An aspartate in an exposed loop sits at the centre of this site, between an arginine on the neighbouring helix and a lysine on a nearby strand. The target is a cystatin domain-containing protein from Durocryptodira, possibly a single domain of it, and the binder is an antibody Fv. All structures and changes in binding described here are predictions, not measurements.

Target: MSSMGGWSETLDATRKVQVIADEVKPQLEEKDKKPYPVFVAIKYRSQMVAGTNYLIKVSVSNSNDECVHLKVFQSLPHEKKGPSLTSYETGKTKNDPLEPF

Starting design: VH: EVQLQESGPSLVKPSQTLSLTCSVTGDIDDDIRWSWIRKFPGNKLEYMGYINFAGYTDYHPSLKSRISITRDTSKNQYYLQLNSVTTEDTATYYCASQSGDVWGAGTTVTVSS VL: DIVLTQSPATLSVTPGDSVSLSCRASQSVESNLHWYQQKSHESPRLLIKYASTLESGIPSRFSGSGSGTDFTLSINSVETEDFGMYFCQQSLLTIRTFGGGTKLEIK

Numbering runs sequentially along each chain. Antibody residues are marked heavy or light, and unmarked residues belong to the target. Each step mutates the parent, the best design up to that point.

At the start, heavy R33 and light R96 form salt bridges with the central aspartate, D12. Heavy F53 rests against T14, R15 and Q18, heavy Y56 covers the strand residues V40, I42 and S59, and heavy D58 pairs with K94.

Step 1, heavy D58N + light Y50H, makes the design far less likely to bind, by the model. The first mutation removes the charge facing K94, and the second puts a smaller, more polar ring where tyrosine lay against L11. No reliable pose emerges, so either loss could be responsible.

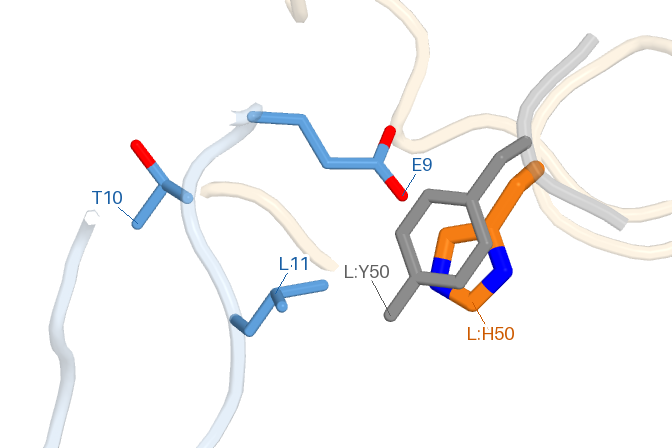
Light Y50H beside E9, T10 and L11, with the old side chain gray, the new one orange and target residues blue. Dashes in these pictures mark polar contacts in a single prediction; the description keeps to bonds found in a majority of the models.

Step 2 tries heavy D31Y + light L93V, and predicted binding becomes far less likely. The aspartate lay against T14 and R15 and hydrogen-bonded to the R15 backbone, whereas the tyrosine only grazes R15. The valine keeps the contact with N95. Heavy R33 loses its salt bridge to D12 and heavy F53 leaves T14, suggesting a wider disturbance around heavy CDR1.

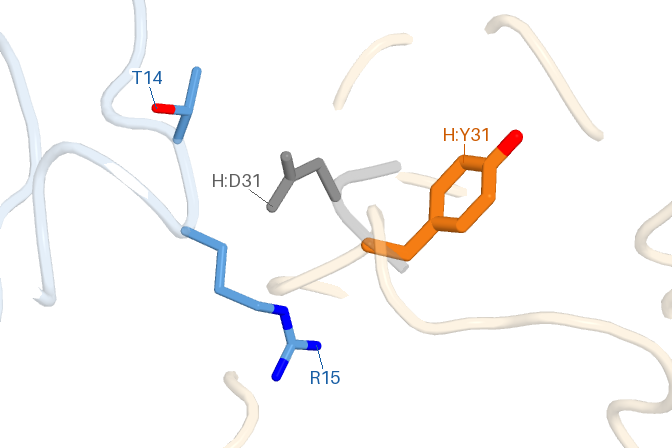
Heavy D31Y beside T14 and R15.

Step 3 combines heavy N52G + heavy Y56F + heavy D58G + light Y50I, which the model finds far less likely to bind. It cannot place this variant reliably. The mutations remove both the hydroxyl and the carboxylate that held K94, along with the ring on L11, and the glycines may loosen heavy CDR2.

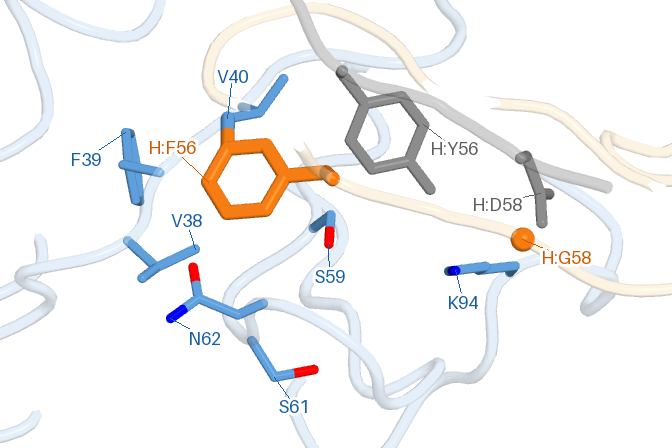
Heavy Y56F + heavy D58G near V40, S59 and K94.

With heavy I32D + heavy S99D, step 4 is more likely to bind, by the model. Neither old residue had a steady contact. Heavy D32 now forms a salt bridge with R15, while heavy D99 lands near the like-charged D12. The new bridge plausibly outweighs that repulsion, though the mutations are not tested apart. Both are carried forward.

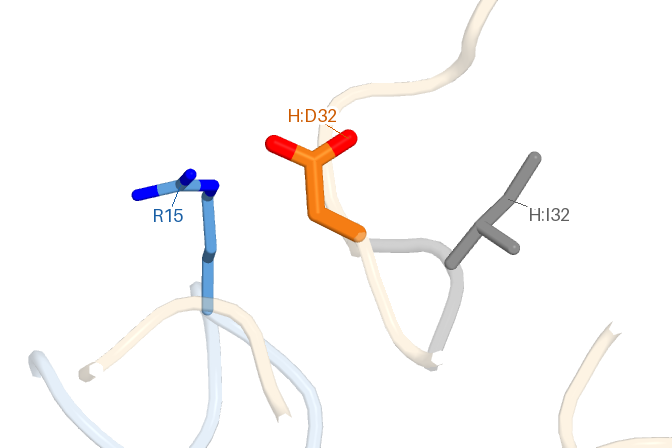
Heavy I32D beside R15.

Step 5, heavy Q98Y + light T94Q, lowers the modelled likelihood of binding. Both positions go from glancing contact to a closer fit: the tyrosine hydrogen-bonds to D12, and the glutamine lies against I42 and K43. However, heavy D32 loses its bridge to R15, which may cost more than these contacts return.

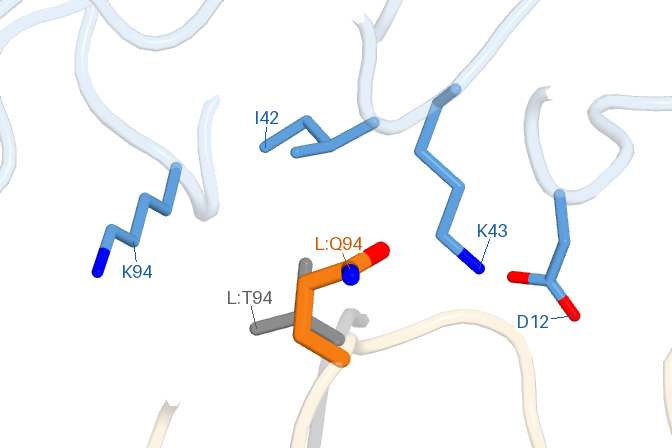
Light T94Q among D12, I42, K43 and K94.

In step 6, heavy D30E + heavy F53L leaves binding far less likely in the prediction. The glutamate trades a backbone hydrogen bond to R15 for a salt bridge, but heavy D32 loses its own. Leucine keeps only R15 of the residues that phenylalanine covered, suggesting that this end of the helix suits a broad, flat ring.

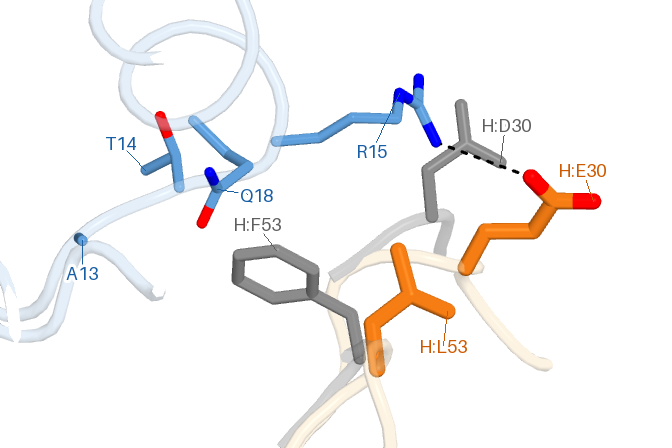
Heavy D30E + heavy F53L around T14, R15 and Q18.

Step 7 introduces heavy N52S + heavy F53W, and the model rates it far less likely to bind. Serine gives up the asparagine's faint contact with V40 and A41, and tryptophan reaches R15 and Q18 but misses T14. The pose shifts and heavy D32 parts from R15, perhaps to accommodate the larger ring.

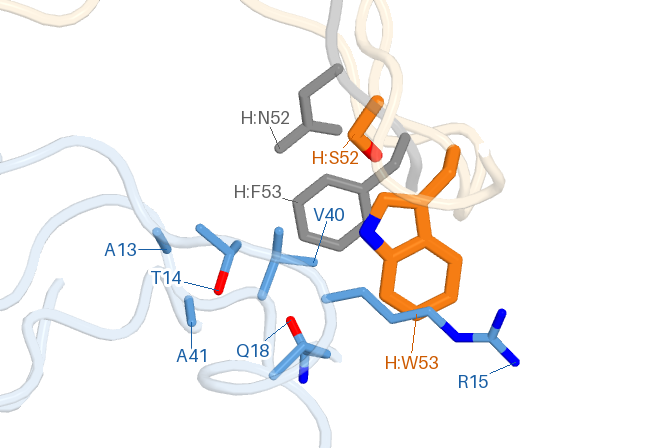
Heavy N52S + heavy F53W near T14, R15, Q18, V40 and A41.

Step 8, heavy D31Y + heavy Q98N + light E30S + light L92I, raises the predicted likelihood of binding. Serine removes a negative charge beside E9, while the asparagine and isoleucine make little or no contact. Heavy CDR1 engages the helix more fully: the heavy Y31 backbone hydrogen-bonds to R15, heavy D29 forms a salt bridge with it, and heavy D32 adds contacts with T14 and the R15 backbone. Reduced repulsion and this closer fit may both help. Heavy D31Y also appeared in step 2, so its worth alone is unclear. All four mutations join the parent.

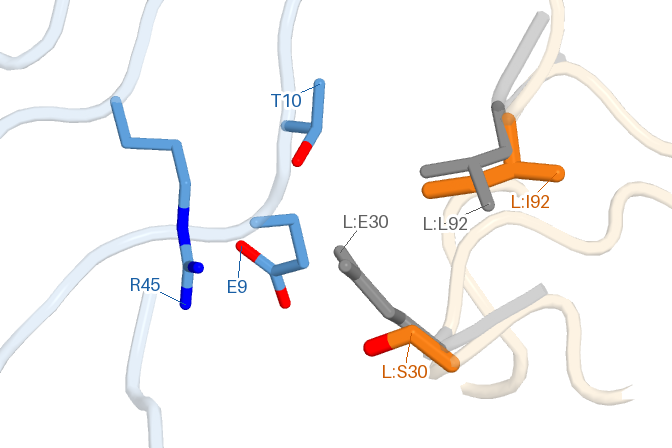
Light E30S + light L92I near E9, T10 and R45.

Step 9 brings heavy R33Q + heavy N98R, a pair more likely to bind according to the model. The salt bridge to D12 passes from heavy position 33 to heavy position 98, which had no steady contact, and the glutamine hydrogen-bonds to the A13 backbone. Heavy CDR3 may offer arginine a better approach to D12, despite the nearby positive K43 and the loss of the bridge from heavy D29 to R15. This design becomes the parent.

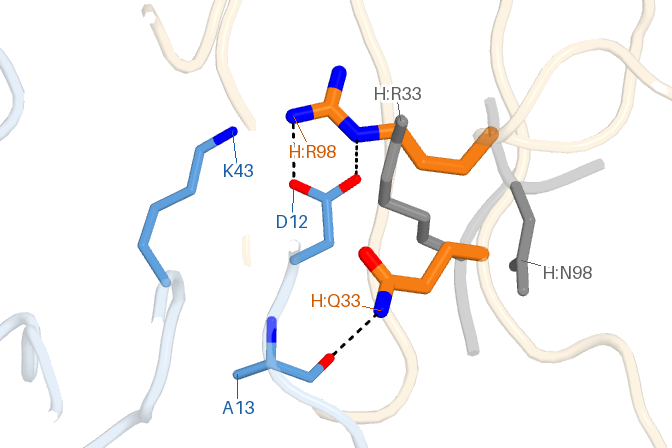
Heavy R33Q + heavy N98R around D12, A13 and K43.

After heavy D58G + light S31V in step 10, modelled binding is far less likely. Valine sits against E9 much as serine did, but glycine abandons both the packing and the salt bridge with K94, making it the likelier cause.

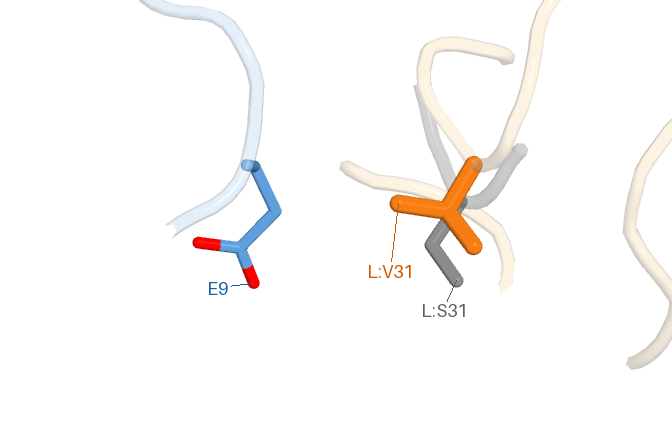
Light S31V beside E9.

Step 11, heavy D32E + heavy F53L + light S30G + light S31Y, is far less likely to bind, by the model. It lengthens the acid paired with R15, removes the ring on the helix and replaces the serines touching E9. Without a dependable pose, these effects cannot be separated.

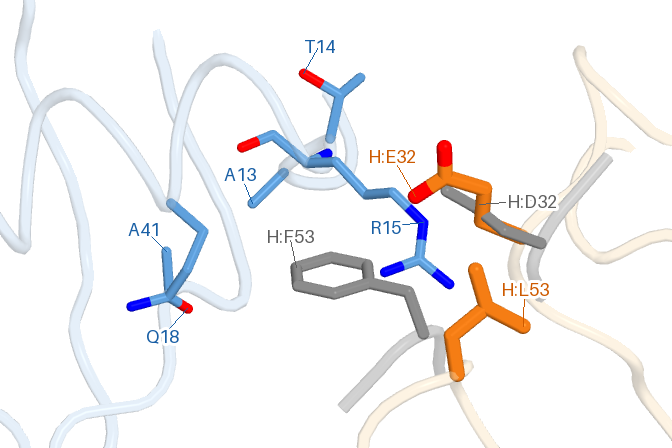
Heavy D32E + heavy F53L laid onto the parent's pose, near T14, R15 and Q18.

Step 12 tests heavy Y56L + light N32F, and the computed likelihood of binding falls sharply. The tyrosine covered I42 and S59, and the asparagine hydrogen-bonded to the T10 backbone. Leucine offers less surface and the phenylalanine side chain cannot make that bond, but the new pose is too uncertain to confirm either explanation.

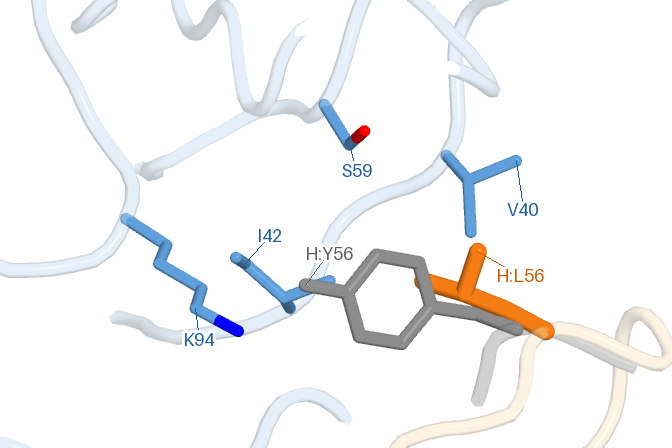
Heavy Y56L among V40, I42, S59 and K94.

For step 13, heavy D58I + light I92F, the model again makes binding far less likely. The phenylalanine, like the residue it replaces, only brushes the target. Heavy I58 loses hold of K94, and gains by heavy Y56 and heavy R98 apparently cannot replace that charge pair.

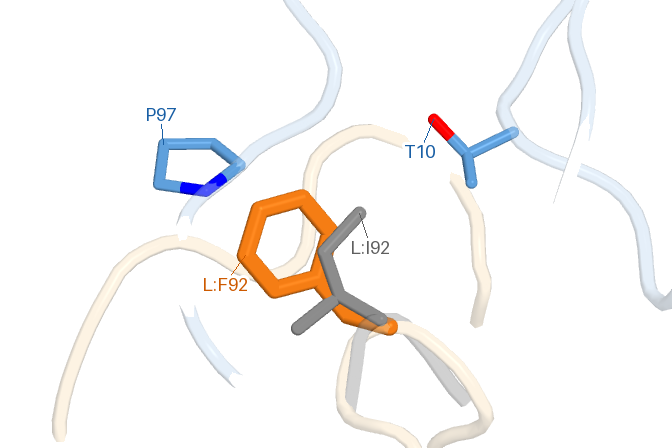
Light I92F near T10 and P97.

Step 14, heavy Q33Y + heavy F53W, is predicted to be less likely to bind. Tyrosine keeps the hydrogen bond to the A13 backbone and adds contact with D12, while tryptophan covers the same residues as phenylalanine. Heavy Y56 takes over V40 from heavy A54. These contacts do not explain the decline.

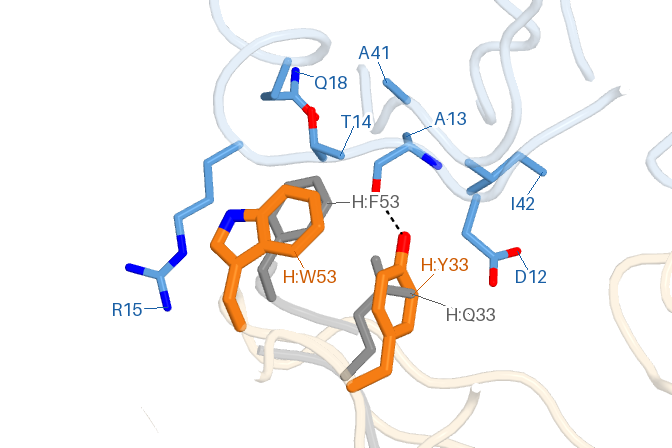
Heavy Q33Y + heavy F53W around D12, A13, T14, R15 and Q18.

Step 15 makes heavy D99T + light I92L, and the model finds it about as likely to bind as the parent. Threonine removes the like charge near D12 without gaining a contact, and leucine skims T10 and K43 as isoleucine did. Neither position seems decisive, and the parent is retained.

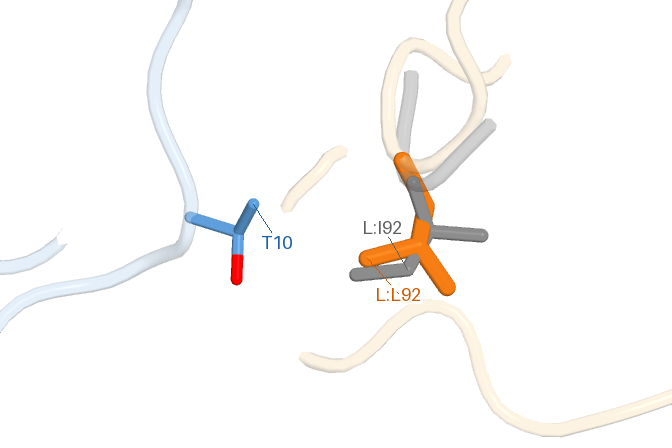
Light I92L beside T10.

With heavy N52Y + heavy R98G, step 16 comes out far less likely to bind in the model, and no trustworthy pose is found. Glycine deletes the arginine's bridge to D12, and tyrosine may crowd the space where asparagine lightly met V40, A41 and I42.

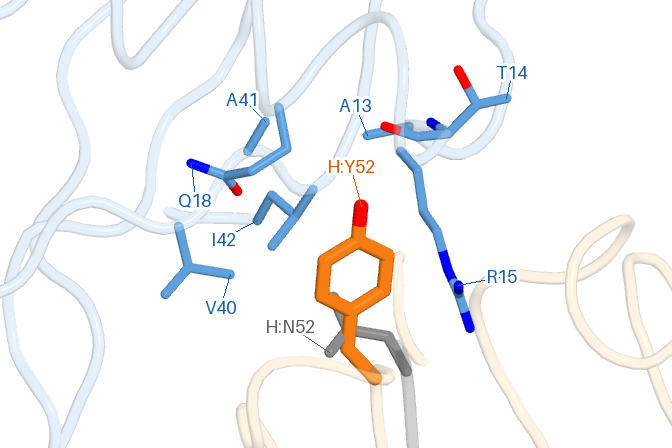
Heavy N52Y near A13, T14, V40, A41 and I42.

The best design is the one from step 9, far more likely to bind than the start, by the model, and with a confidently predicted interface. It carries heavy D31Y + heavy I32D + heavy R33Q + heavy Q98R + heavy S99D + light E30S + light L92I.

Final design: VH: EVQLQESGPSLVKPSQTLSLTCSVTGDIDDYDQWSWIRKFPGNKLEYMGYINFAGYTDYHPSLKSRISITRDTSKNQYYLQLNSVTTEDTATYYCASRDGDVWGAGTTVTVSS VL: DIVLTQSPATLSVTPGDSVSLSCRASQSVSSNLHWYQQKSHESPRLLIKYASTLESGIPSRFSGSGSGTDFTLSINSVETEDFGMYFCQQSILTIRTFGGGTKLEIK

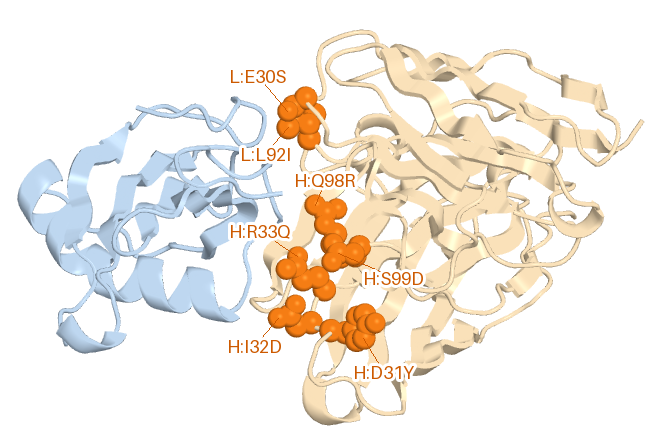
The whole final complex, target pale blue and binder pale orange, with side chains that differ from the start as orange spheres.

The predictions favor matched charges across this site: aspartate at heavy 32 for R15, arginines at heavy 98 and light 96 for D12, and aspartate at heavy 58 for K94. Between them, they favor phenylalanine at heavy 53 on the helix, tyrosine at heavy 56 on the strands, and glutamine at heavy 33 for the A13 backbone. Along E9 to L11, the preferred design uses small, neutral polar residues at light 30 to 32 and tyrosine at light 50.

Because mutations always came in groups, each preference is an inference. The clearest things to avoid are removing the acid at heavy 58, putting leucine or tryptophan at heavy 53, leaving D12 short of an arginine partner, and adding contacts at the expense of the salt bridge from heavy D32 to R15.